# Tuning an antibody Fv against a Bradyrhizobium Panacea domain

The target was an antitoxin SocA-like Panacea domain-containing protein from Bradyrhizobium.

Target sequence: MVFVIEAKMNIQDACDYIIVRLTEDGGFLNVLKLHKLLYYCQAWSLAFGRGPLFPQNSFQAWVHGPLSRAVYDRFVQTKAMYSSVGLPDVRQGFDPMGLTEADRAFINSVLEVYAPLSGDQLEEMTHREEPWIEARAGVSASSATWVSSLKQRSIA

Starting Fv, numbered sequentially along each chain: VH: QVQLQQPGAELVRPGASVKLSCKASGYLSTLDRFNWFKQRPDQGLEWIGRISVFFGSPHYNQKFKDKAILTVDRSSSTAYMQLSSLTSEDSAVYYCTRQTYNREIQFQIMYWGQGTSVTVSS VL: DVVMTQTPLSLPVSLGDQASISCRSSQTLVDNFGNTQLHWYLQKPGQSPKLLIYKVSNRASGVPDRFSGSGSGTDFTLKISRVEAEDLGVYFCSQSVQIPITFGGGTKLEIK

A model of the two together, with the target as the first chain:
């Protein structure tokens, strides 16, 4: 029997945490890469049987790979996909202490694997993975669709 | 302003170690960082390194990697720098700064302590 | 490391004179957001450094308008339009575009 202590996380809290973490490490981050890192957080949460990390959020299968509509809407008026993201973009009043230690540790583990890669490299990886391929099947090139969960799949 | 408290002076022997403190007395955001600087007479300022209050992971100037160890104690709002294997070249004033992001001016502004004068003398 | 070169090293002036200090960097100081991370500090005798100008030309809170900063690329200038006694001390330029944070060697502004 597996105990699931943490149920939900607000995707905007994860978004801001990733921004401040990569800023502290001196890492490069743009909108495209941010979407991919968030996607892999969700994907690995599902793969480990923890359920969706962002249960009130969905990822759509865009030409640029999986995107969160909520995060897209947050940035669309001020940023393009390759625009840099940093501390000016963090929501006012964000405090990383508002996330649980377990959620921070989980995000940090995902960042350890994927943050060294560029947004373009991460995009290409998602194009070769079943969730994006299946979501694109039967969809015209101009349409976006939902990226289904990676539940019980190995990503590595 | 009176937001950082550093001891005024430390007298130490060659080969010893010293641990310098920098206590923040006001509000300290978890996103704040402490920086440390060295200033010798007639020489400029050198950045030693910084440490994030929340993340606790230090970043060092390569020149000081084997000389300095930075830590932070969130419960006491105090940053520490330990200097080891002291020589006369380590005699200097050491400043700490509290660095915070000011959203209105979009700048990582630093607030400076008054400095600790370290004298290494046999 | 980004090398910061300041000139002159000593700048004797009479009160009321204009003063001009040059800072040159070994590489661009423009960060990923388009900001030029070049800053000026004043260290008065017996005091810690105080921020004067941030991001080339923005005066810090409480800094008189007789201080102005300018420049682009790798060449930057601090000007004081009318030097007052309280302006005496050592001026440093600094970059924060990358670690290690580096400073110019300083310019001592002194009477005569």
């Amino acid at each position: 029997m597996v105990f699931v202590i943490e149920a939900k996380m607000n995707i905007q809290d994860a978004c801001d945490y990733i921004i401040v973490r990569l800023t502290e490490d001196g890492g490069f981050l743009n909108v495209l890469k941010l979407h991919k890192l968030l996607y892999y957080c969700q994907a690995w949460s599902l793969a480990f049987g923890r359920g969706p990390l962002f249960p009130q959020n969905s990822f759509q299968a865009w030409v640029h790979g999986p995107l969160s509509r909520a995060v897209y809407d947050r940035f669309v008026q001020t940023k393009a996909m390759y625009s840099s993201v940093g501390l000016p973009d963090v929501r006012q009043g964000f405090d990383p202490m508002g996330l649980t230690e377990a959620d921070r540790a989980f995000i940090n583990s995902v960042l350890e694997v994927y943050a060294p890669l560029s947004g373009d490299q991460l995009e290409e990886m998602t194009h070769r993975e079943e969730p994006w391929i299946e979501a694109r099947a039967g969809v015209s090139a101009s349409s976006a669709t939902w990226v289904s969960s990676l539940k019980q799949r190995s990503i590595a | 302003q009176v937001q950082l408290q550093q001891p005024g002076a430390e007298l130490v022997r060659p080969g010893a170690s010293v641990k310098l403190s920098c206590k923040a007395s006001g509000y300290l955001s978890t996103l704040d960082r402490f920086n440390w600087f060295k200033q010798r007479p007639d020489q400029g300022l050198e950045w030693i390194g910084r440490i994030s209050v929340f993340f606790g992971s230090p970043h060092y100037n390569q020149k000081f990697k084997d000389k300095a160890i930075l830590t932070v104690d969130r419960s006491s709002s105090t940053a520490y720098m330990q200097l080891s294997s002291l020589t006369s070249e380590d005699s200097a004033v050491y400043y700490c700064t509290r660095q915070t992001y000011n959203r209105e001016i979009q700048f990582q502004i630093m607030y400076w302590g008054q400095g600790t004068s370290v004298t290494v003398s046999s | 490391d980004v090398v910061m070169t300041q000139t002159p090293l000593s700048l004797p002036v009479s009160l009321g004179d204009q003063a001009s200090i040059s800072c040159r960097s070994s590489q661009t100081l423009v960060d990923n957001f388009g900001n030029t991370q070049l800053h000026w500090y004043l260290q008065k005798p017996g005091q810690s450094p105080k921020l004067l100008i941030y991001k080339v030309s923005n005066r810090a809170s409480g800094v008189p308008d007789r201080f102005s900063g300018s420049g682009s690329g790798t060449d930057f200038t601090l000007k004081i339009s009318r030097v007052e006694a309280e302006d005496l001390g050592v001026y440093f330029c600094s970059q924060s575009v990358q670690i290690p944070i580096t400073f110019g060697g300083g310019t001592k502004l002194e009477i005569k």

All structures and rankings here were computed predictions, not measurements.

## Mutant 1

Heavy-chain Thr30Met/Phe55Tyr/Gln106Arg with light-chain Phe33Leu ranked far lower than the starting template. No reliable complex emerged. In the template, heavy-chain Thr30 hydrogen-bonded to target Asp95, which methionine's side chain could not replicate, and Phe55 lay against the target helix bearing Tyr17, Val20, Arg21 and Glu24. Light-chain Phe33 covered the target's Ser84–Gly86 loop.

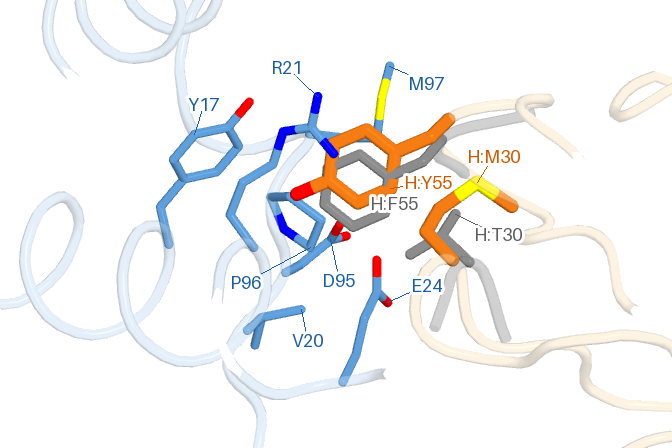
Heavy-chain Phe55Tyr/Thr30Met with target Tyr17, Glu24 and Asp95, showing old side chains in gray, new ones in orange and target residues in blue. Here and below, any dashes link polar atoms that lie close in one sampled model; the text follows the consensus of the predictions, so the two can differ.

## Mutant 2

Heavy-chain Leu31Ala/Phe55Tyr/Tyr101Phe also ranked far lower. Leu31 in CDR-H1 had rested on target Pro96, and Tyr101 in CDR-H3 on target Leu87 and Pro88. Alanine offered less hydrophobic surface, while one ring gained a hydroxyl and the other lost one. Without a dependable pose, these effects could not be separated.

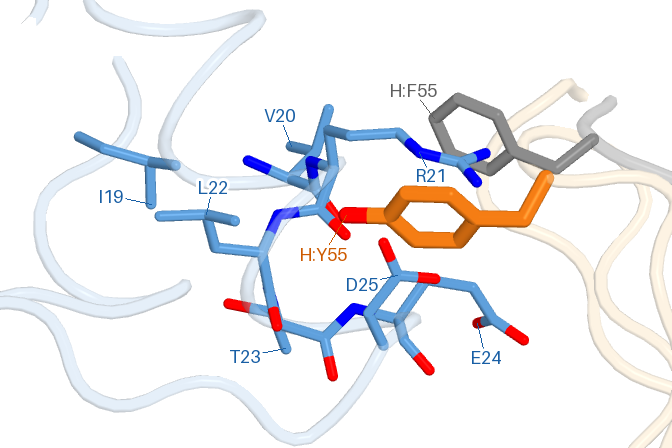
Heavy-chain Phe55Tyr, laid onto the template's pose, with target Val20, Arg21 and Glu24.

## Mutant 3

Heavy-chain Thr30Ser/Ile109Arg ranked higher and became the template. Ser30 kept the hydrogen bond to target Asp95 and added contact with Pro96, perhaps because losing a methyl allowed a closer approach. Position 109 made no consistent target contact before or after, though a contribution could not be excluded. Light-chain Phe33 now reached target Pro88, while light-chain Asn32 lost its backbone hydrogen bond to target Ser84.

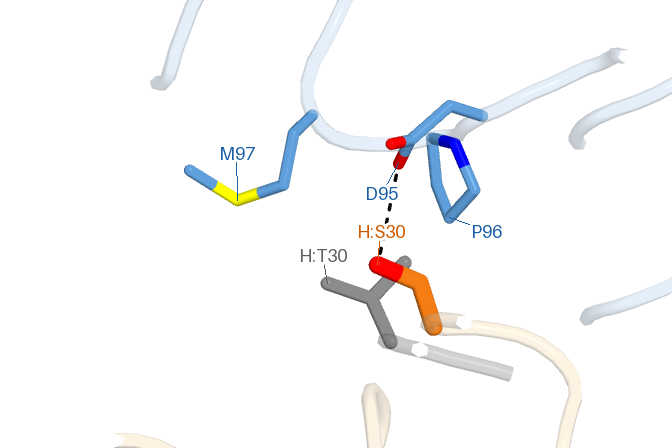
Heavy-chain Thr30Ser with target Asp95, Pro96 and Met97.

## Mutant 4

With heavy-chain Leu31Val/Ser57Asn/Tyr101Ile, the design ranked far lower and its placement became uncertain. Leu31 had spanned target Val20 and Pro96, a reach valine may have lacked. Isoleucine removed the flat ring lying against target Leu87 and Pro88. Ser57 had only grazed target Glu24.

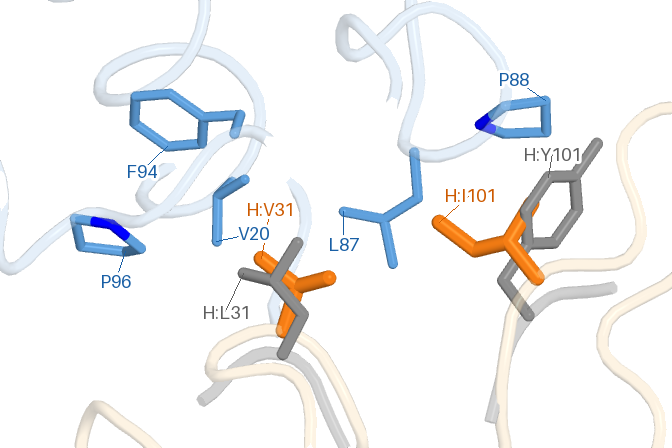
Heavy-chain Leu31Val/Tyr101Ile with target Val20, Leu87, Pro88 and Pro96.

## Mutant 5

Heavy-chain Ser30Tyr/Phe55Tyr ranked far lower. Tyr55 touched the same helix residues as phenylalanine, so its contacts revealed no defect. Tyr30 lay against target Val20, Phe94 and Pro96 but gave up the hydrogen bond to Asp95. Heavy-chain Leu31 exchanged target Pro96 for Leu87, suggesting that the bulky ring had displaced its neighbor.

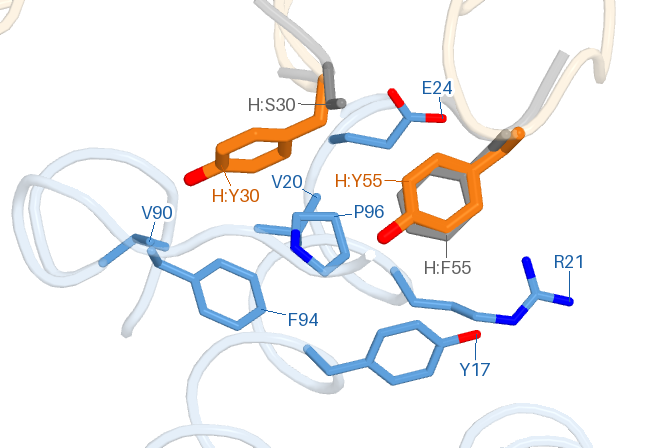
Heavy-chain Phe55Tyr/Ser30Tyr with target Tyr17, Val20, Glu24, Phe94 and Pro96.

## Mutant 6

Combining heavy-chain Ser30Arg/Phe54Gln/Phe55Tyr with light-chain Phe33Met ranked far lower, with no trustworthy docking. Phe54 in CDR-H2 had covered target Pro96, Met97 and Arg104, a largely nonpolar patch probably less suited to glutamine. Arginine could in principle pair with target Asp95, but was much longer than the serine already bonded there.

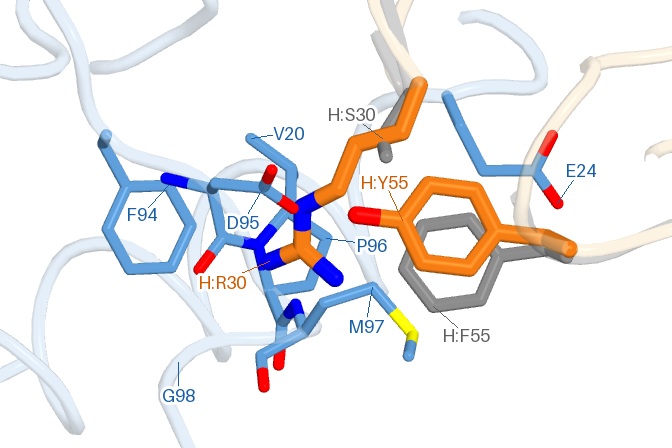
Heavy-chain Phe55Tyr/Ser30Arg, laid onto the template's pose, with target Val20, Glu24, Asp95 and Pro96.

## Mutant 7

Heavy-chain Ser30Thr/Leu31Tyr/Ile105Thr/Gln108Leu ranked far lower. Thr30 had been accommodated in the starting design, Ile105 had no regular target partner, and Gln108 merely brushed target Leu87. The larger ring beside target Val20 and Pro96 was therefore a suspect, but the model gave no firm pose to check.

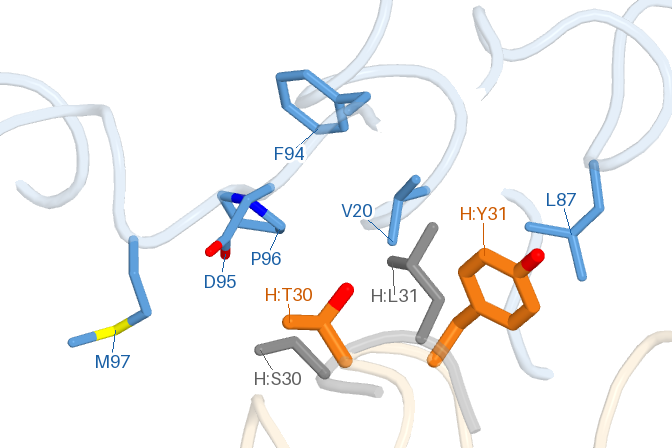
Heavy-chain Leu31Tyr/Ser30Thr with target Val20, Asp95 and Pro96.

## Mutant 8

Heavy-chain Ser29Gly/Ser57Thr/Pro58Thr ranked higher, and all three changes were carried forward. Thr57 skimmed target Glu24 and Asp25, where serine had skimmed only Glu24, and the other two positions had no lasting target contact. This hardly explained the gain. Introducing glycine and removing proline may have let CDR-H1 and CDR-H2 settle more comfortably.

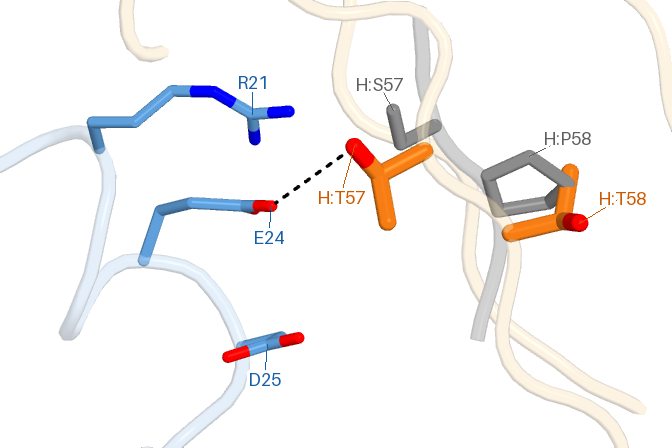
Heavy-chain Ser57Thr/Pro58Thr with target Arg21, Glu24 and Asp25.

## Mutant 9

The heavy-chain Leu31Met/Phe54Ile/Phe55His mutant ranked far lower than the new template. Met31 and Ile54 kept their predecessors' partners. His55 retained only target Tyr17, losing Val20, Arg21 and Glu24, so the smaller, more polar ring was the likeliest cause. Heavy-chain Ser30 also slipped off target Pro96.

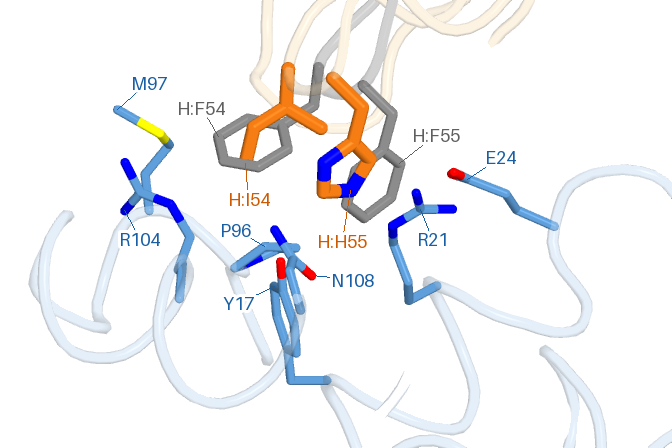
Heavy-chain Phe55His/Phe54Ile with target Tyr17, Arg21, Glu24, Pro96 and Met97.

## Mutant 10

Heavy-chain Arg33Leu with light-chain Phe33Arg ranked far lower and yielded no convincing complex. Heavy-chain Arg33 had hydrogen-bonded to the backbone of target Glu24, which leucine's side chain could not do. The light-chain change put a flexible charge where a ring had covered target Ser84, Val85, Gly86 and Pro88. Either could have been costly.

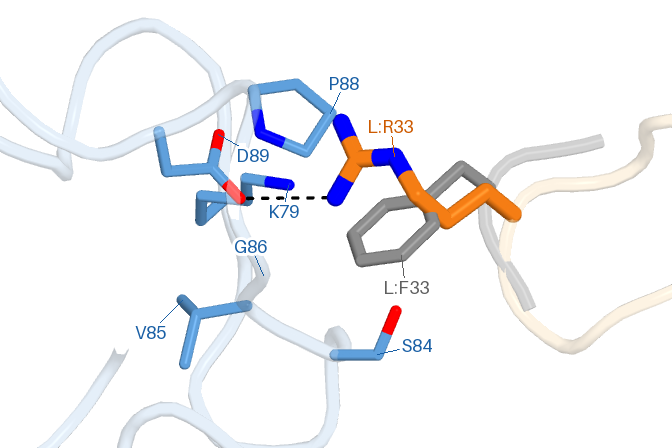
Light-chain Phe33Arg with target Ser84, Val85, Gly86 and Pro88.

## Mutant 11

Heavy-chain Gln99Glu/Thr100Val/Ile105Thr with light-chain Gln37Leu ranked higher and took over as the template. None of these positions consistently touched the target, so the effect was presumably indirect, perhaps through the shape of CDR-H3. Heavy-chain Gln106 gained contact with target Pro88, and Ser52 with target Glu24. Heavy-chain His59 left target Asp25 to hydrogen-bond with the Glu24 backbone, a bond that heavy-chain Arg33 lost.

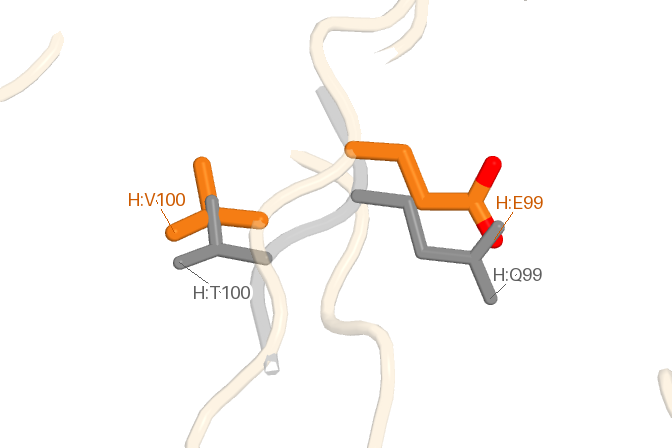
Heavy-chain Gln99Glu/Thr100Val, with no target residue close enough to be drawn.

## Mutant 12

Heavy-chain Leu31Phe/Arg50Lys/Tyr101Glu ranked far lower, and its pose was unresolved. Glutamate put a negative charge where tyrosine had met hydrophobic target Leu87, plausibly a poor match. Phenylalanine added bulk beside target Val20 and Pro96, while Arg50 had no persistent target contact to lose.

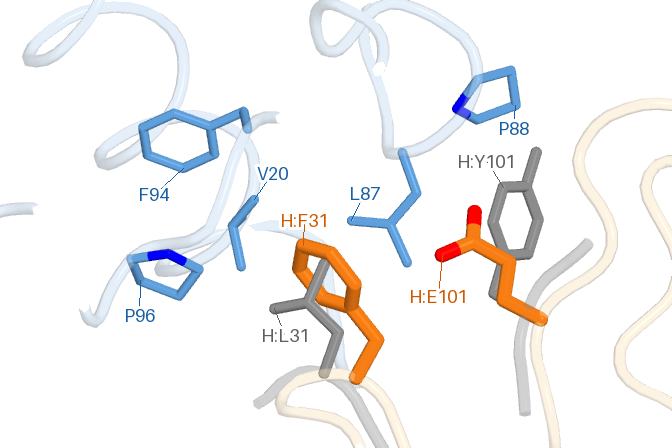
Heavy-chain Leu31Phe/Tyr101Glu with target Val20, Leu87, Pro88 and Pro96.

## Mutant 13

A far lower ranking followed heavy-chain Phe55Ser/Tyr101Gln. Gln101 still touched target Leu87 and also reached Pro88. Ser55 hydrogen-bonded to target Glu24 but abandoned the ring's packing along the helix, and heavy-chain Arg33 traded its salt bridge with that glutamate for a backbone hydrogen bond. The new polar contacts apparently could not repay those losses.

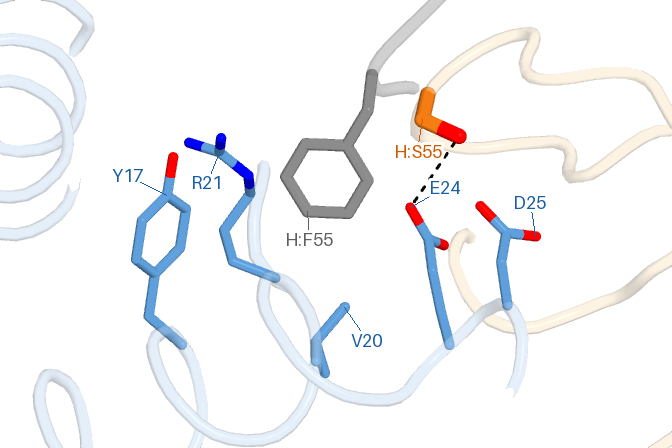
Heavy-chain Phe55Ser with target Tyr17, Val20, Arg21 and Glu24.

## Mutant 14

Heavy-chain Ser30Asp/Phe54Met/His59Tyr ranked far lower, with no credible binding mode. Aspartate replaced the hydroxyl bonded to target Asp95 with a like charge, inviting repulsion. The mutant also lost the ring over target Pro96 and Met97 and the histidine bonded to the target's Glu24 backbone.

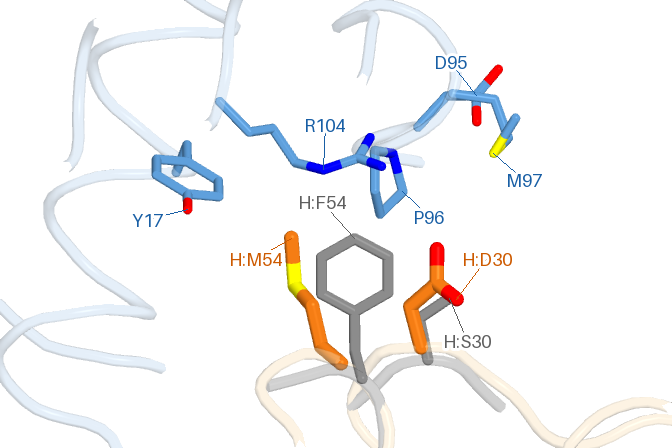
Heavy-chain Phe54Met/Ser30Asp with target Asp95, Pro96, Met97 and Arg104.

## Mutant 15

Heavy-chain Leu31Tyr/Phe54Ser/Gln106Ser with light-chain Phe33Tyr ranked lower. Heavy-chain Tyr31 kept leucine's partners, reached target Leu87 and hydrogen-bonded to the target's Phe94 backbone, so bulk alone could not explain mutant 7. Light-chain Tyr33 left target Ser84 and Val85 but hydrogen-bonded to Asp89 and the Gly86 backbone. Heavy-chain Ser54, however, held only target Met97, and Ser106 lost target Pro88. The lost packing seemed to outweigh the added bonds.

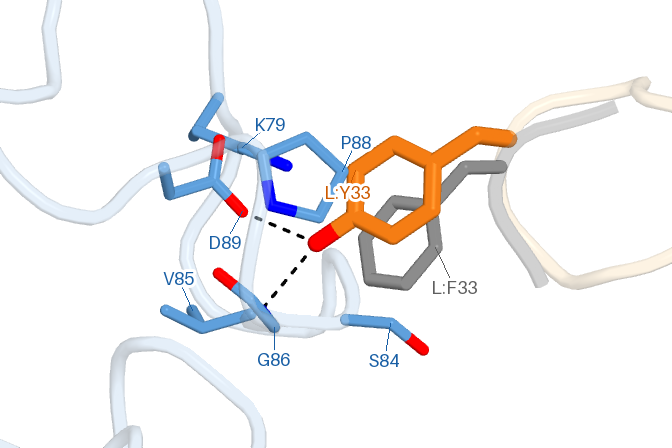
Light-chain Phe33Tyr with target Ser84, Val85, Gly86, Pro88 and Asp89.

## Mutant 16

Heavy-chain Arg50Ser/Ser52Asp/Phe55Tyr ranked far lower and could not be placed reliably. Ser52 had sat against target Glu24, so aspartate probably brought two negative charges together. Tyr55 again appeared in a low-ranking mutant, though never as the only change.

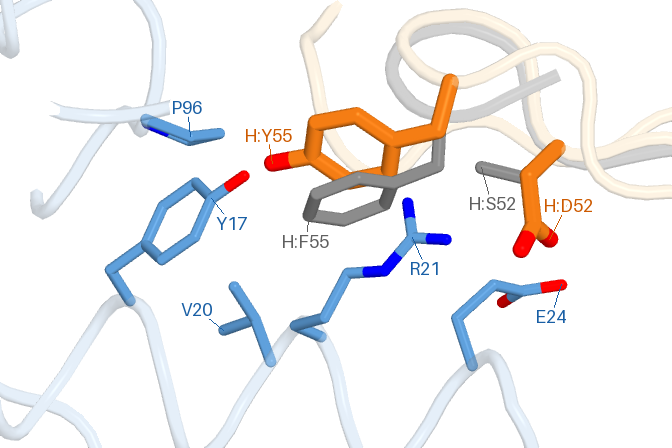
Heavy-chain Phe55Tyr/Ser52Asp, laid onto the template's pose, with target Tyr17, Val20, Arg21 and Glu24.

## Mutant 17

Heavy-chain Ser30Thr/Leu31Asn/Arg33Leu ranked far lower. Thr30 touched target Pro96 but, unlike in the starting design, missed the Asp95 hydrogen bond. Polar Asn31 made only glancing contact with target Val20, Glu24 and Pro96, and Leu33 lay against Glu24 and Asp25 without a salt bridge. New hydrogen bonds from heavy-chain Arg50, Ser52 and His59 to this acidic pair evidently did not compensate.

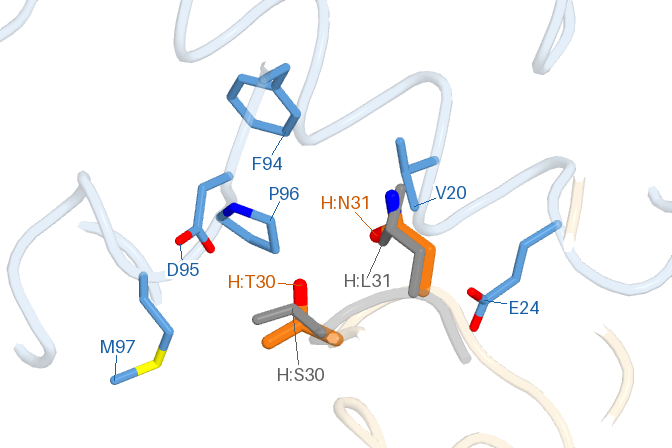
Heavy-chain Leu31Asn/Ser30Thr with target Val20, Glu24, Asp95 and Pro96.

## The final design and the target's preferences

Mutant 11 was the best design, ranking far higher than the start with a confidently predicted interface. It carried heavy-chain Ser29Gly/Thr30Ser/Ser57Thr/Pro58Thr/Gln99Glu/Thr100Val/Ile105Thr/Ile109Arg and light-chain Gln37Leu.

Final sequence: VH: QVQLQQPGAELVRPGASVKLSCKASGYLGSLDRFNWFKQRPDQGLEWIGRISVFFGTTHYNQKFKDKAILTVDRSSSTAYMQLSSLTSEDSAVYYCTREVYNRETQFQRMYWGQGTSVTVSS VL: DVVMTQTPLSLPVSLGDQASISCRSSQTLVDNFGNTLLHWYLQKPGQSPKLLIYKVSNRASGVPDRFSGSGSGTDFTLKISRVEAEDLGVYFCSQSVQIPITFGGGTKLEIK

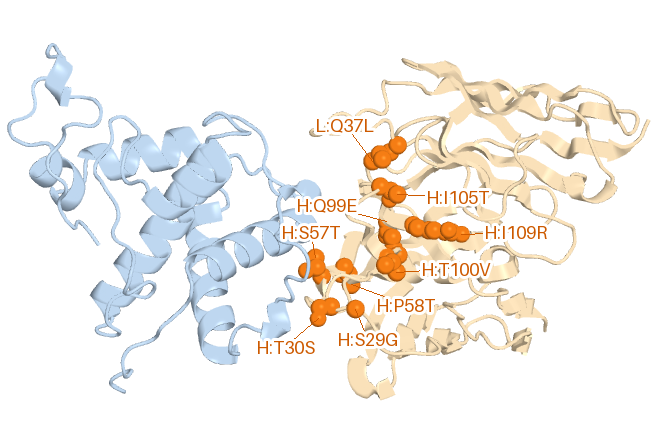
The final complex, with the target in pale blue, the binder in pale orange and side chains differing from the start as orange spheres.

Because changes always came in groups, preferences at single positions remained inferences. The predictions favored a hydrophobic heavy-chain center, with Phe55 on the target's Tyr17–Glu24 helix, Phe54 over Pro96, Met97 and Arg104, and Leu31 across Val20 and Pro96. Beside it, they favored small hydroxyl-bearing Ser30 for target Asp95, and positive Arg33, compact Ser52 and hydrogen-bonding His59 around target Glu24.

Along the target's Ser84–Gln92 stretch, the preferred design kept rings at light-chain Phe33 and heavy-chain Tyr101. Heavy-chain Gln106 met target Pro88, and heavy-chain Arg103, never varied, contacted target Gln92 and the Val90 backbone.

The predictions argued against replacing heavy-chain Phe55, even with tyrosine, shrinking the other hydrophobic contacts, or putting acids beside target Glu24 and Asp95. They favored preserving the central contacts and making modest changes in the loops around them.